# A helical minibinder against an Enterobacter DUF5405 protein

The starting design was a 73-residue, three-helix minibinder directed at a DUF5405 domain-containing protein from Enterobacter. All structures and binding effects described here were computed, and none were measured.

Target sequence: MKLNIEVGSKYVITGTKFDLVLSEKKTVTDEKSKNFGNEIVSRLGYFSTFDKLVKELCHKEILESEAQSLAELKTHIDDLSIELAEGVNDFLERAQ

Starting binder sequence: NSEELEEEMRELAEEARELIREAEEKGKVSPILQSVLAAAAEIQIRLFEQSDNKEEAIERFKRFIEILKRMLA

Predicted structure:
């Protein structure tokens, strides 16, 4: 069974022999690209532990957030955490 | 009532930790998967502690525990 955890619609966590891999799902919006309209997977990094991966994911989402208050930022990160927890549960159910 | 939910979550957290340990001991999960399960449990415990909707958080954690139990069955 291969590790495949989907975090919302935007991220997927997979594994290699040695590392956890965080990737971002993107739909190609360049109309001149041969991949226009297709979903591609861009690797964001390799991590030796899940904790390091989660920290990087949170950091990226904080930096990209358009939140205009600490309350909005907290809600955004809480929503991300919920998506991660649901992704783990969904992966485990598929692996049964 | 919040006090009842807090006590229930503590019991579930201990149960989850025991189930993850048992799954690893029985060879049902790899060391990498064991570490993911342990971290996922701790994330859900923190979500419960910080959540405005503790009932939803605890129900999500119960789903996680039920999956662990099926894995060991």
């Amino acid at each position: 069974m291969k590790l495949n955890i989907e975090v919302g619609s935007k991220y997927v966590i997979t594994g290699t022999k040695f590392d956890l891999v965080l990737s971002e799902k993107k739909t190609v919006t360049d109309e001149k690209s041969k991949n226009f309209g297709n979903e591609i997977v861009s690797r964001l990094g390799y991590f030796s532990t899940f904790d390091k991966l989660v920290k990087e994911l949170c950091h990226k989402e904080i930096l990209e957030s358009e939140a205009q208050s600490l309350a909005e930022l907290k809600t955004h990160i809480d929503d991300l955490s919920i998506e991660l927890a649901e992704g783990v549960n969904d992966f485990l159910e598929r692996a049964q | 009532n919040s006090e009842e939910l807090e006590e229930e979550m503590r019991e579930l957290a201990e149960e989850a930790r025991e189930l993850i340990r048992e799954a690893e001991e029985k060879g049902k999960v790899s060391p990498i998967l064991q570490s993911v399960l342990a971290a996922a449990a701790e994330i859900q415990i923190r979500l419960f502690e910080q959540s405005d909707n503790k009932e939803e958080a605890i129900e999500r954690f119960k789903r996680f525990i039920e999956i662990l139990k099926r894995m060991l069955a």

Along binder helix 2, Ile32 rested on target Leu20, while Val36 and Ala39 met target Phe50. Binder Leu37, Ala40, Gln44 and Leu47 followed the target's C-terminal helix from Leu92 back to Ser81. From binder helix 3, Phe64 and Ile67 covered target Asn89 and Leu92, Arg60 touched target Ile82, and Arg63 formed salt bridges with target Asp90 and Glu93.

## The two ends of the interface

The I32L+I67G variant ranked far higher than the starting design. Binder Leu32 kept the contact with target Leu20 and also reached the loop residues Phe18 and Asp19. On helix 3, Ile67 had lain against target Asn89, Leu92 and Glu93, whereas Gly67 only grazed Leu92.

Elsewhere, binder Val36 gained target Leu20, Gln44 gained a hydrogen bond to target Asn89, and Arg63 added a salt bridge to target Glu86, although Phe64 lost its contact with Asn89. Leucine's branching may suit the loop better, and removing bulk at 67 may have let the helices settle closer, but neither mutation was tested alone. Both were carried forward in the running best.

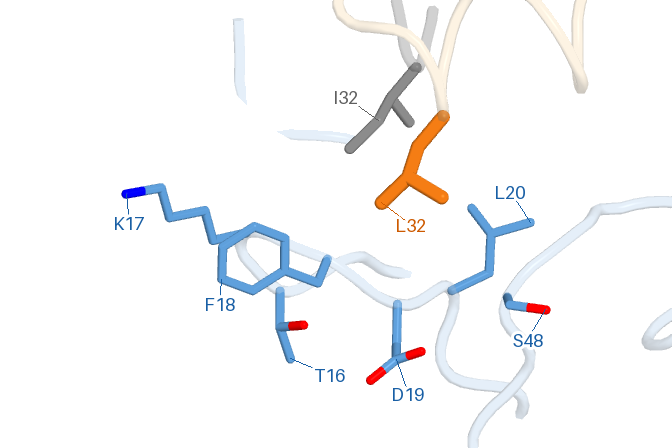
I32L beside target Phe18, Asp19 and Leu20, with the old side chain in gray, the new one in orange and target residues in blue. Each close-up shows one of several predicted models, with close polar atoms joined by dashes; some don't hold up in repeat predictions, and the text doesn't count them.

## Helix 2 and the surface around target Phe50

With S35N, the modelled interaction got stronger. Binder Ser35 had hardly reached target Phe50, but Asn35 lay against target Thr49 and hydrogen-bonded to the Phe50 backbone. The longer amide side chain probably bridged a gap that serine could not. This variant became the running best.

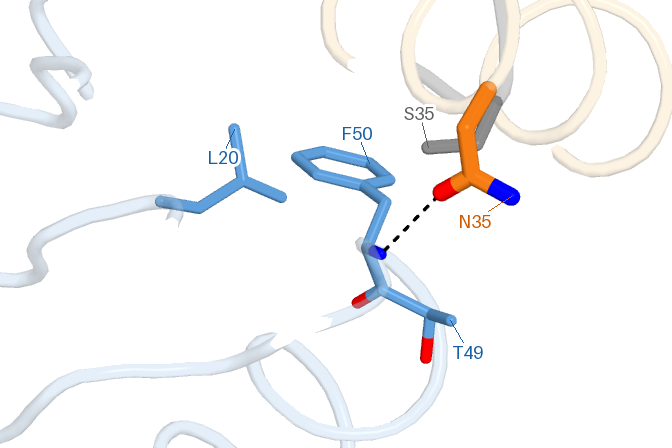
S35N with target Leu20, Thr49 and Phe50.

A39S+R46G ranked about level with the running best. Binder Ser39 stayed on target Phe50, as alanine had, and added a hydrogen bond to target Asp51. Position 46 had no lasting target contact as either arginine or glycine. The new bond brought no net predicted gain, and the pair was dropped.

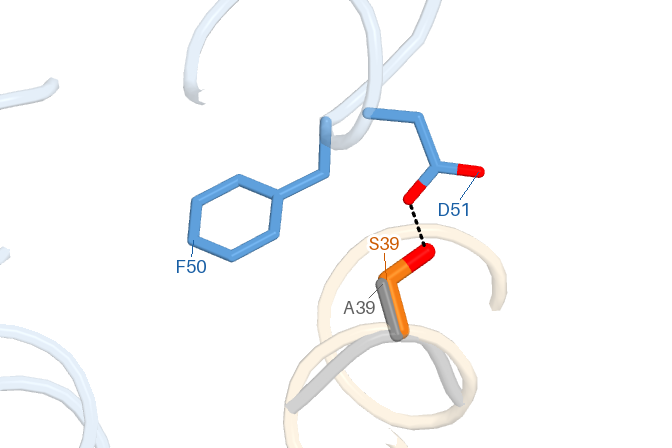
A39S next to target Phe50 and Asp51.

A41L+E59R performed much like the running best in silico and was not kept. Neither binder position engaged the target steadily before or after, so the added bulk and reversed charge had no evident partner. Binder Gln44 lost its contact with target Ala85 at no apparent cost.

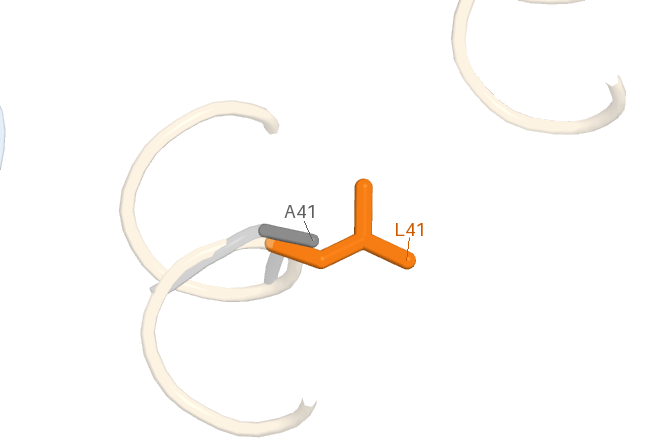
A41L, with no target residue close enough to be drawn.

A40S left the modelled interaction essentially unchanged. Binder Ser40 sat against target Val88 just as alanine had. Serine is probably small enough for the same space, but its hydroxyl has little to gain from a hydrocarbon neighbour. Ala40 was retained.

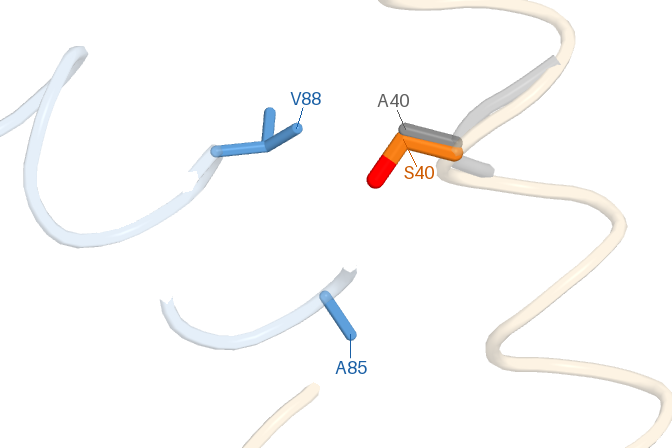
A40S facing target Ala85 and Val88.

## The rims of the interface

The N35W+R63H variant was expected to be a far weaker binder and was discarded. It could not be placed reliably on the target, so only the old contacts offered clues. Tryptophan replaced the binder amide that bonded to the target Phe50 backbone. Histidine, shorter than arginine and mostly neutral, replaced the side chain that paired with target Glu86, Asp90 and Glu93. Either change could have been responsible.

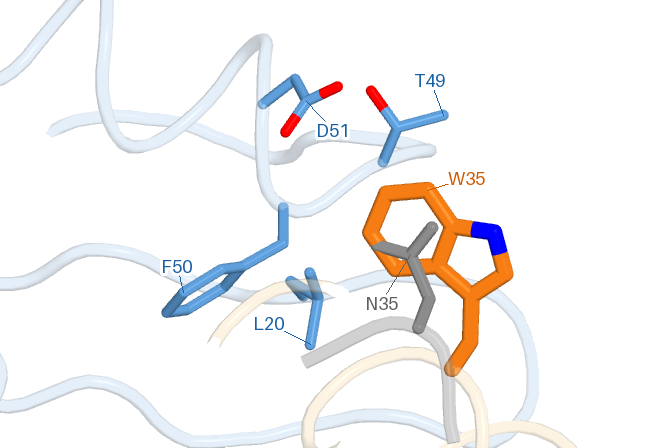
N35W near target Thr49, Phe50 and Asp51.

For M71V+A73Q, the ranking barely moved. Binder Val71 preserved the contact that methionine had made with target Met1, suggesting that a shorter hydrophobic residue sufficed there. The binder's terminal residue 73 had no steady target contact in either form. Neither mutation was adopted.

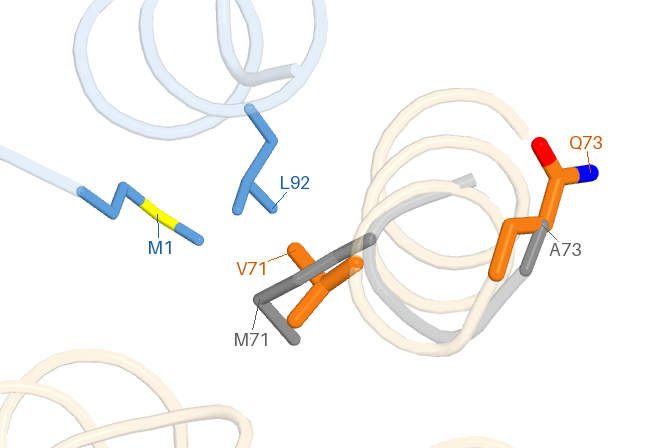
M71V+A73Q, shown with target Met1 and Leu92.

R60I underperformed the running best in silico and was rejected. Binder Arg60 had lain along target Ile82 and Glu86. Isoleucine kept Ile82 and the hydrogen bond from the binder backbone to target Asn89, but lost Glu86.

Helix 2 was affected too. Binder Ile43 gained target Val54, but Leu32 lost target Phe18, Leu47 lost target Ser81, and Gln44 no longer bonded to Asn89. This spread suggested that the β-branched side chain had shifted how the whole binder sat.

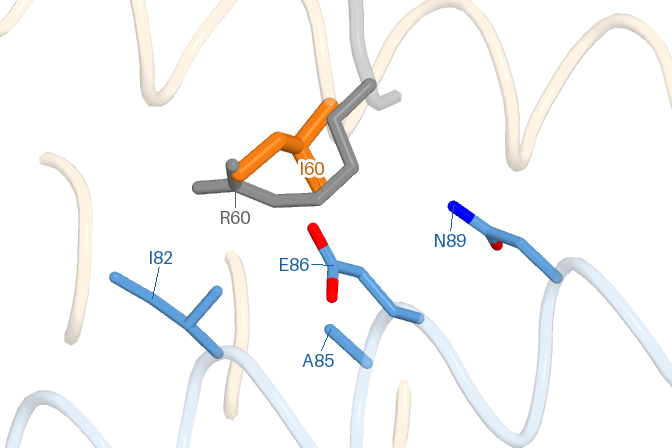
R60I among target Ile82, Ala85, Glu86 and Asn89.

## Target Met1, Phe50 and Asp51

L33S+A39Q was expected to bind about as well as the running best, which stayed in place. Binder Leu33 had rested on target Met1, whereas serine only brushed Met1 and Leu3. Binder Gln39 remained against target Phe50. Binder Leu32 also lost target Phe18, and Arg60 lost target Ile82. These contacts may have been individually modest, or glutamine may have offset their loss.

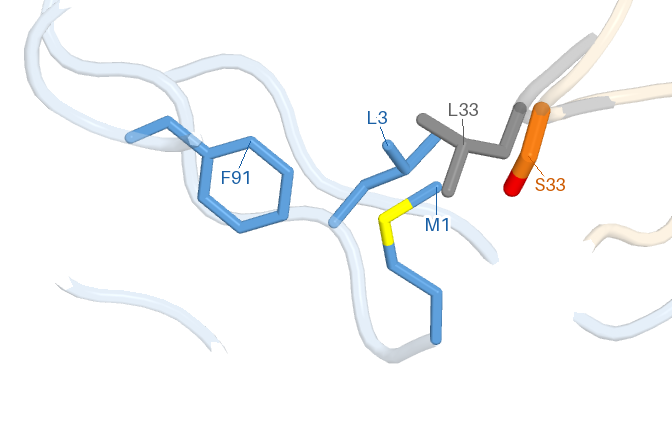
L33S near target Met1, Leu3 and Phe91.

A39S on its own ranked far lower, so binder Ala39 stayed against target Phe50. The variant yielded no dependable binding geometry. A hydroxyl might be unwelcome beside an aromatic ring, yet the same serine had been tolerated together with R46G. The contacts did not explain this difference, since position 46 had no steady hold on the target.

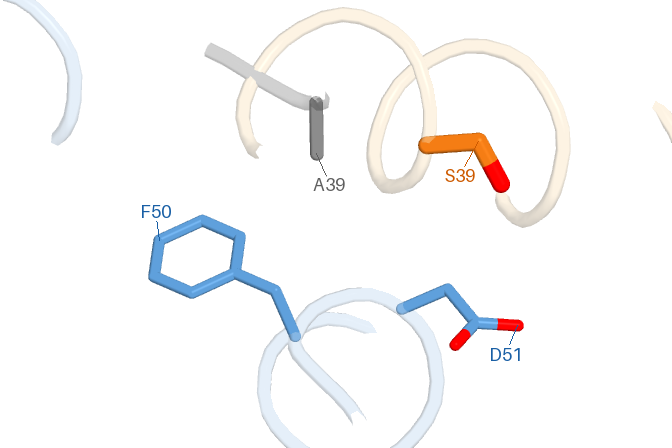
The single mutation A39S beside target Phe50 and Asp51.

## Target Asp78 and binder helix 1

Q50R made no appreciable difference to the modelled interaction and was set aside. Binder Gln50, on helix 2, had only skimmed target Asp78. Arginine formed a salt bridge with that aspartate but also came close to the positively charged target Lys74. Attraction and repulsion plausibly cancelled.

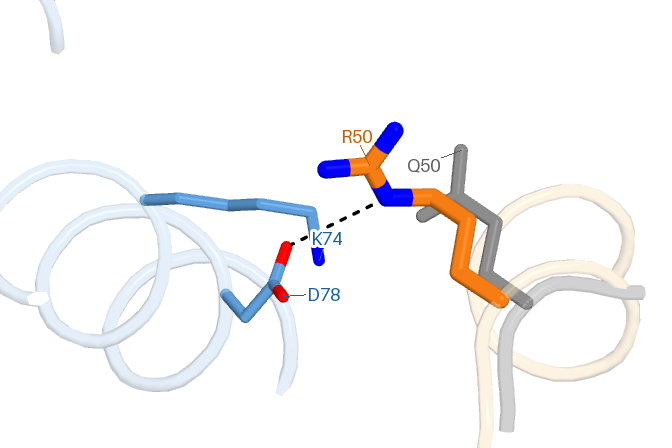
Q50R with target Lys74 and Asp78.

The R21K variant ranked alongside the running best and was not taken further. It preserved the charge at a position on binder helix 1 that made no steady target contact with either residue. Binder Arg60 lost its contact with target Ile82, again without a noticeable penalty.

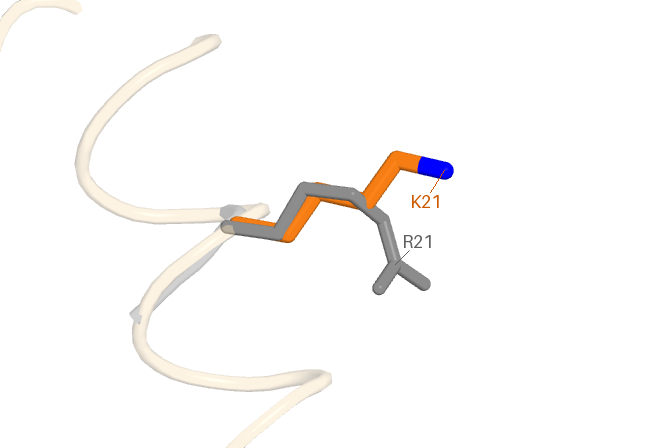
R21K, with no target residue near enough to be shown.

E6V likewise neither outperformed nor underperformed in silico. Neither glutamate nor valine at this helix 1 position engaged the target, which probably explained why losing the charge mattered so little. Binder Glu6 was kept.

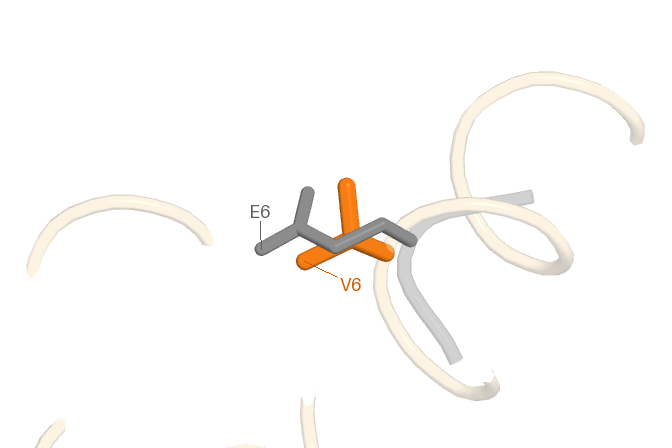
E6V, with no target residue within drawing range.

## Target Phe50 and the C-terminal helix

A39I+R60L ranked about the same as the running best and was not adopted. Binder Ile39 extended alanine's contact with target Phe50 to Asp51. Binder Leu60 lost target Ile82 and Glu86 but retained the backbone hydrogen bond to Asn89. A gain at 39 may have balanced a loss at 60, or leucine, which suits helices well, may have been less disruptive than isoleucine had been at 60. Either way, Arg60 was not indispensable.

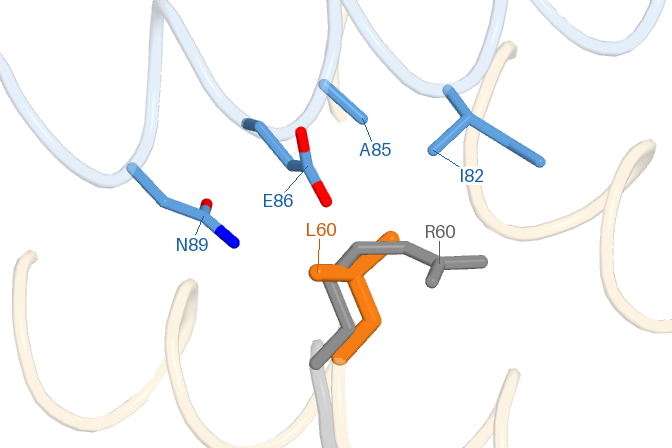
R60L opposite target Ile82, Ala85, Glu86 and Asn89.

With A39R, the modelled interaction got far weaker, and the mutation was discarded. No convincing complex emerged, despite the negative charge on nearby target Asp51. Arginine may have been too long, or its charge too costly to bury where binder Ala39 met target Phe50. Size alone was an incomplete explanation, because glutamine and isoleucine had been tolerated in paired variants while serine alone had not.

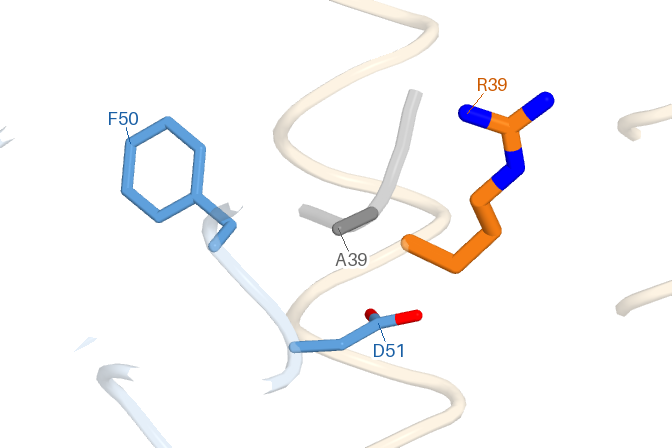
A39R alongside target Phe50 and Asp51.

F64W+G67M underperformed by a wide margin in silico and was dropped. Its position on the target was left uncertain. In the running best, binder Phe64 lay against target Val88 and Leu92, with Gly67 just reaching Leu92. Enlarging both residues, a helical turn apart, probably crowded the target helix. That reading fitted the earlier gain when Ile67 was removed, though neither variant isolated position 67.

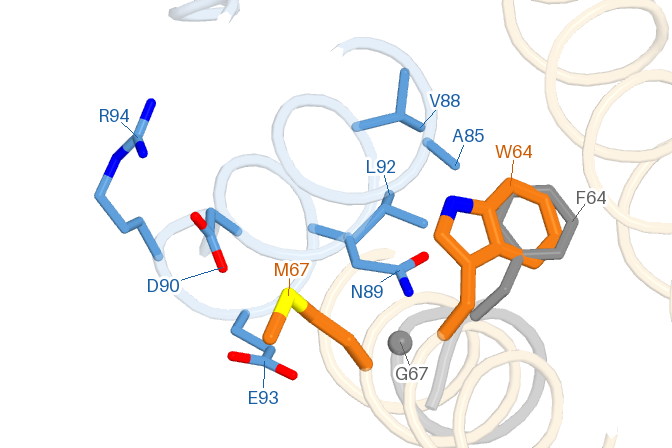
F64W+G67M laid onto the earlier design's pose, with target Val88, Asn89, Leu92 and Glu93.

After L68I, the design was expected to be a binder of similar strength. Leucine on binder helix 3 had sat against target Leu92, which isoleucine scarcely reached, and binder Arg60 lost target Ile82. Binder Leu37 and Phe64 also covered Leu92, perhaps making the looser contact affordable. Leu68 remained.

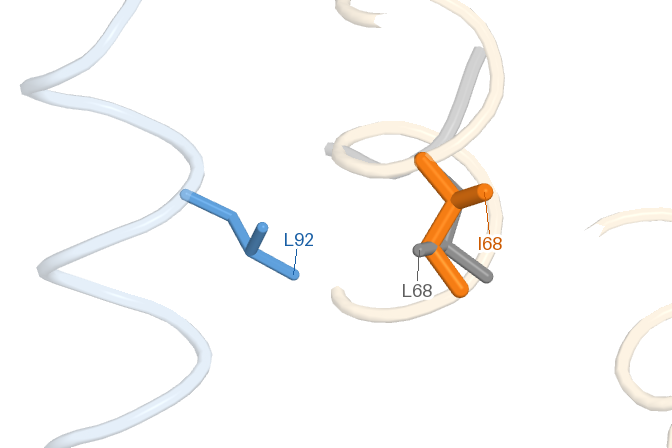
L68I beside target Leu92.

The A40L+R60K variant ranked far lower and was rejected, with no trustworthy arrangement of the complex to inspect. Leucine may have overfilled the space between binder position 40 and target Val88, where alanine and serine had both fitted. Lysine kept the charge at binder position 60 but may not have reproduced arginine's contacts with target Ile82 and Glu86. The two effects could not be separated.

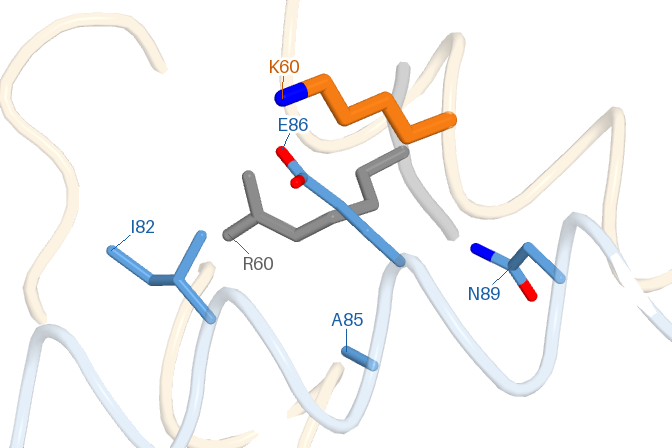
R60K with target Ile82, Ala85, Glu86 and Asn89.

A38S left the ranking practically where it was and was not carried forward. Although flanked by interface residues on binder helix 2, position 38 made no sustained target contact as alanine or serine.

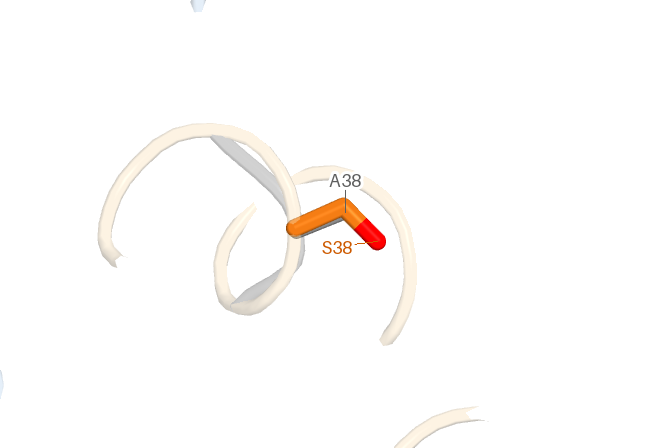
A38S, with no target residue close enough to appear.

## The final design and the target's preferences

The best design overall was I32L+S35N+I67G. It ranked far higher than the start, and its interface was predicted with confidence.

Final binder sequence: NSEELEEEMRELAEEARELIREAEEKGKVSPLLQNVLAAAAEIQIRLFEQSDNKEEAIERFKRFIEGLKRMLA

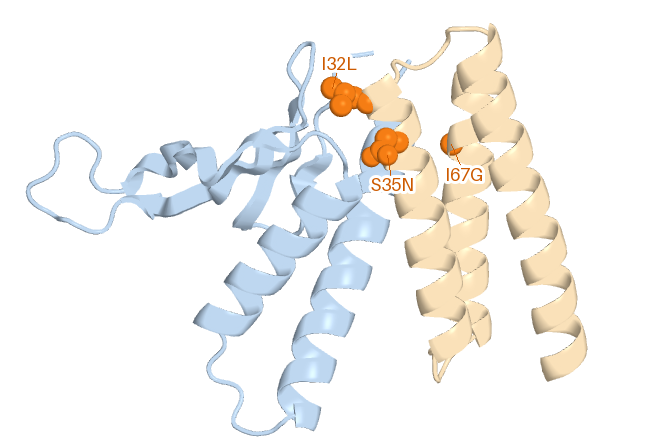
The whole final complex, with the target in pale blue, the binder in pale orange and the side chains that differ from the start as orange spheres.

The predictions favored a hydrophobic binder face with polar contacts at its edges. Leu32 covered target Phe18, Asp19 and Leu20, while Val36, Ala39 and Ile43 met target Phe50. Beside them, a compact amide at binder position 35 reached the Phe50 backbone, the only gain traced to a single mutation.

Along the target's C-terminal helix, the favored arrangement had a small residue at binder position 40 against Val88, with Leu37, Phe64 and Leu68 around Leu92, and glycine at 67. Binder Gln44 supplied a hydrogen bond to target Asn89, Arg63 matched the acidic Glu86, Asp90 and Glu93, and Leu47 and Arg60 covered Ile82.

The predictions argued against serine or arginine alone at binder position 39 and isoleucine at 60. Less certainly, since the evidence came from paired mutations, they disfavored extra bulk at 35, 40, 64 and 67, lysine at 60 and histidine at 63. Changes away from the contact face offered no predicted benefit, and neither did a salt bridge placed next to a like charge.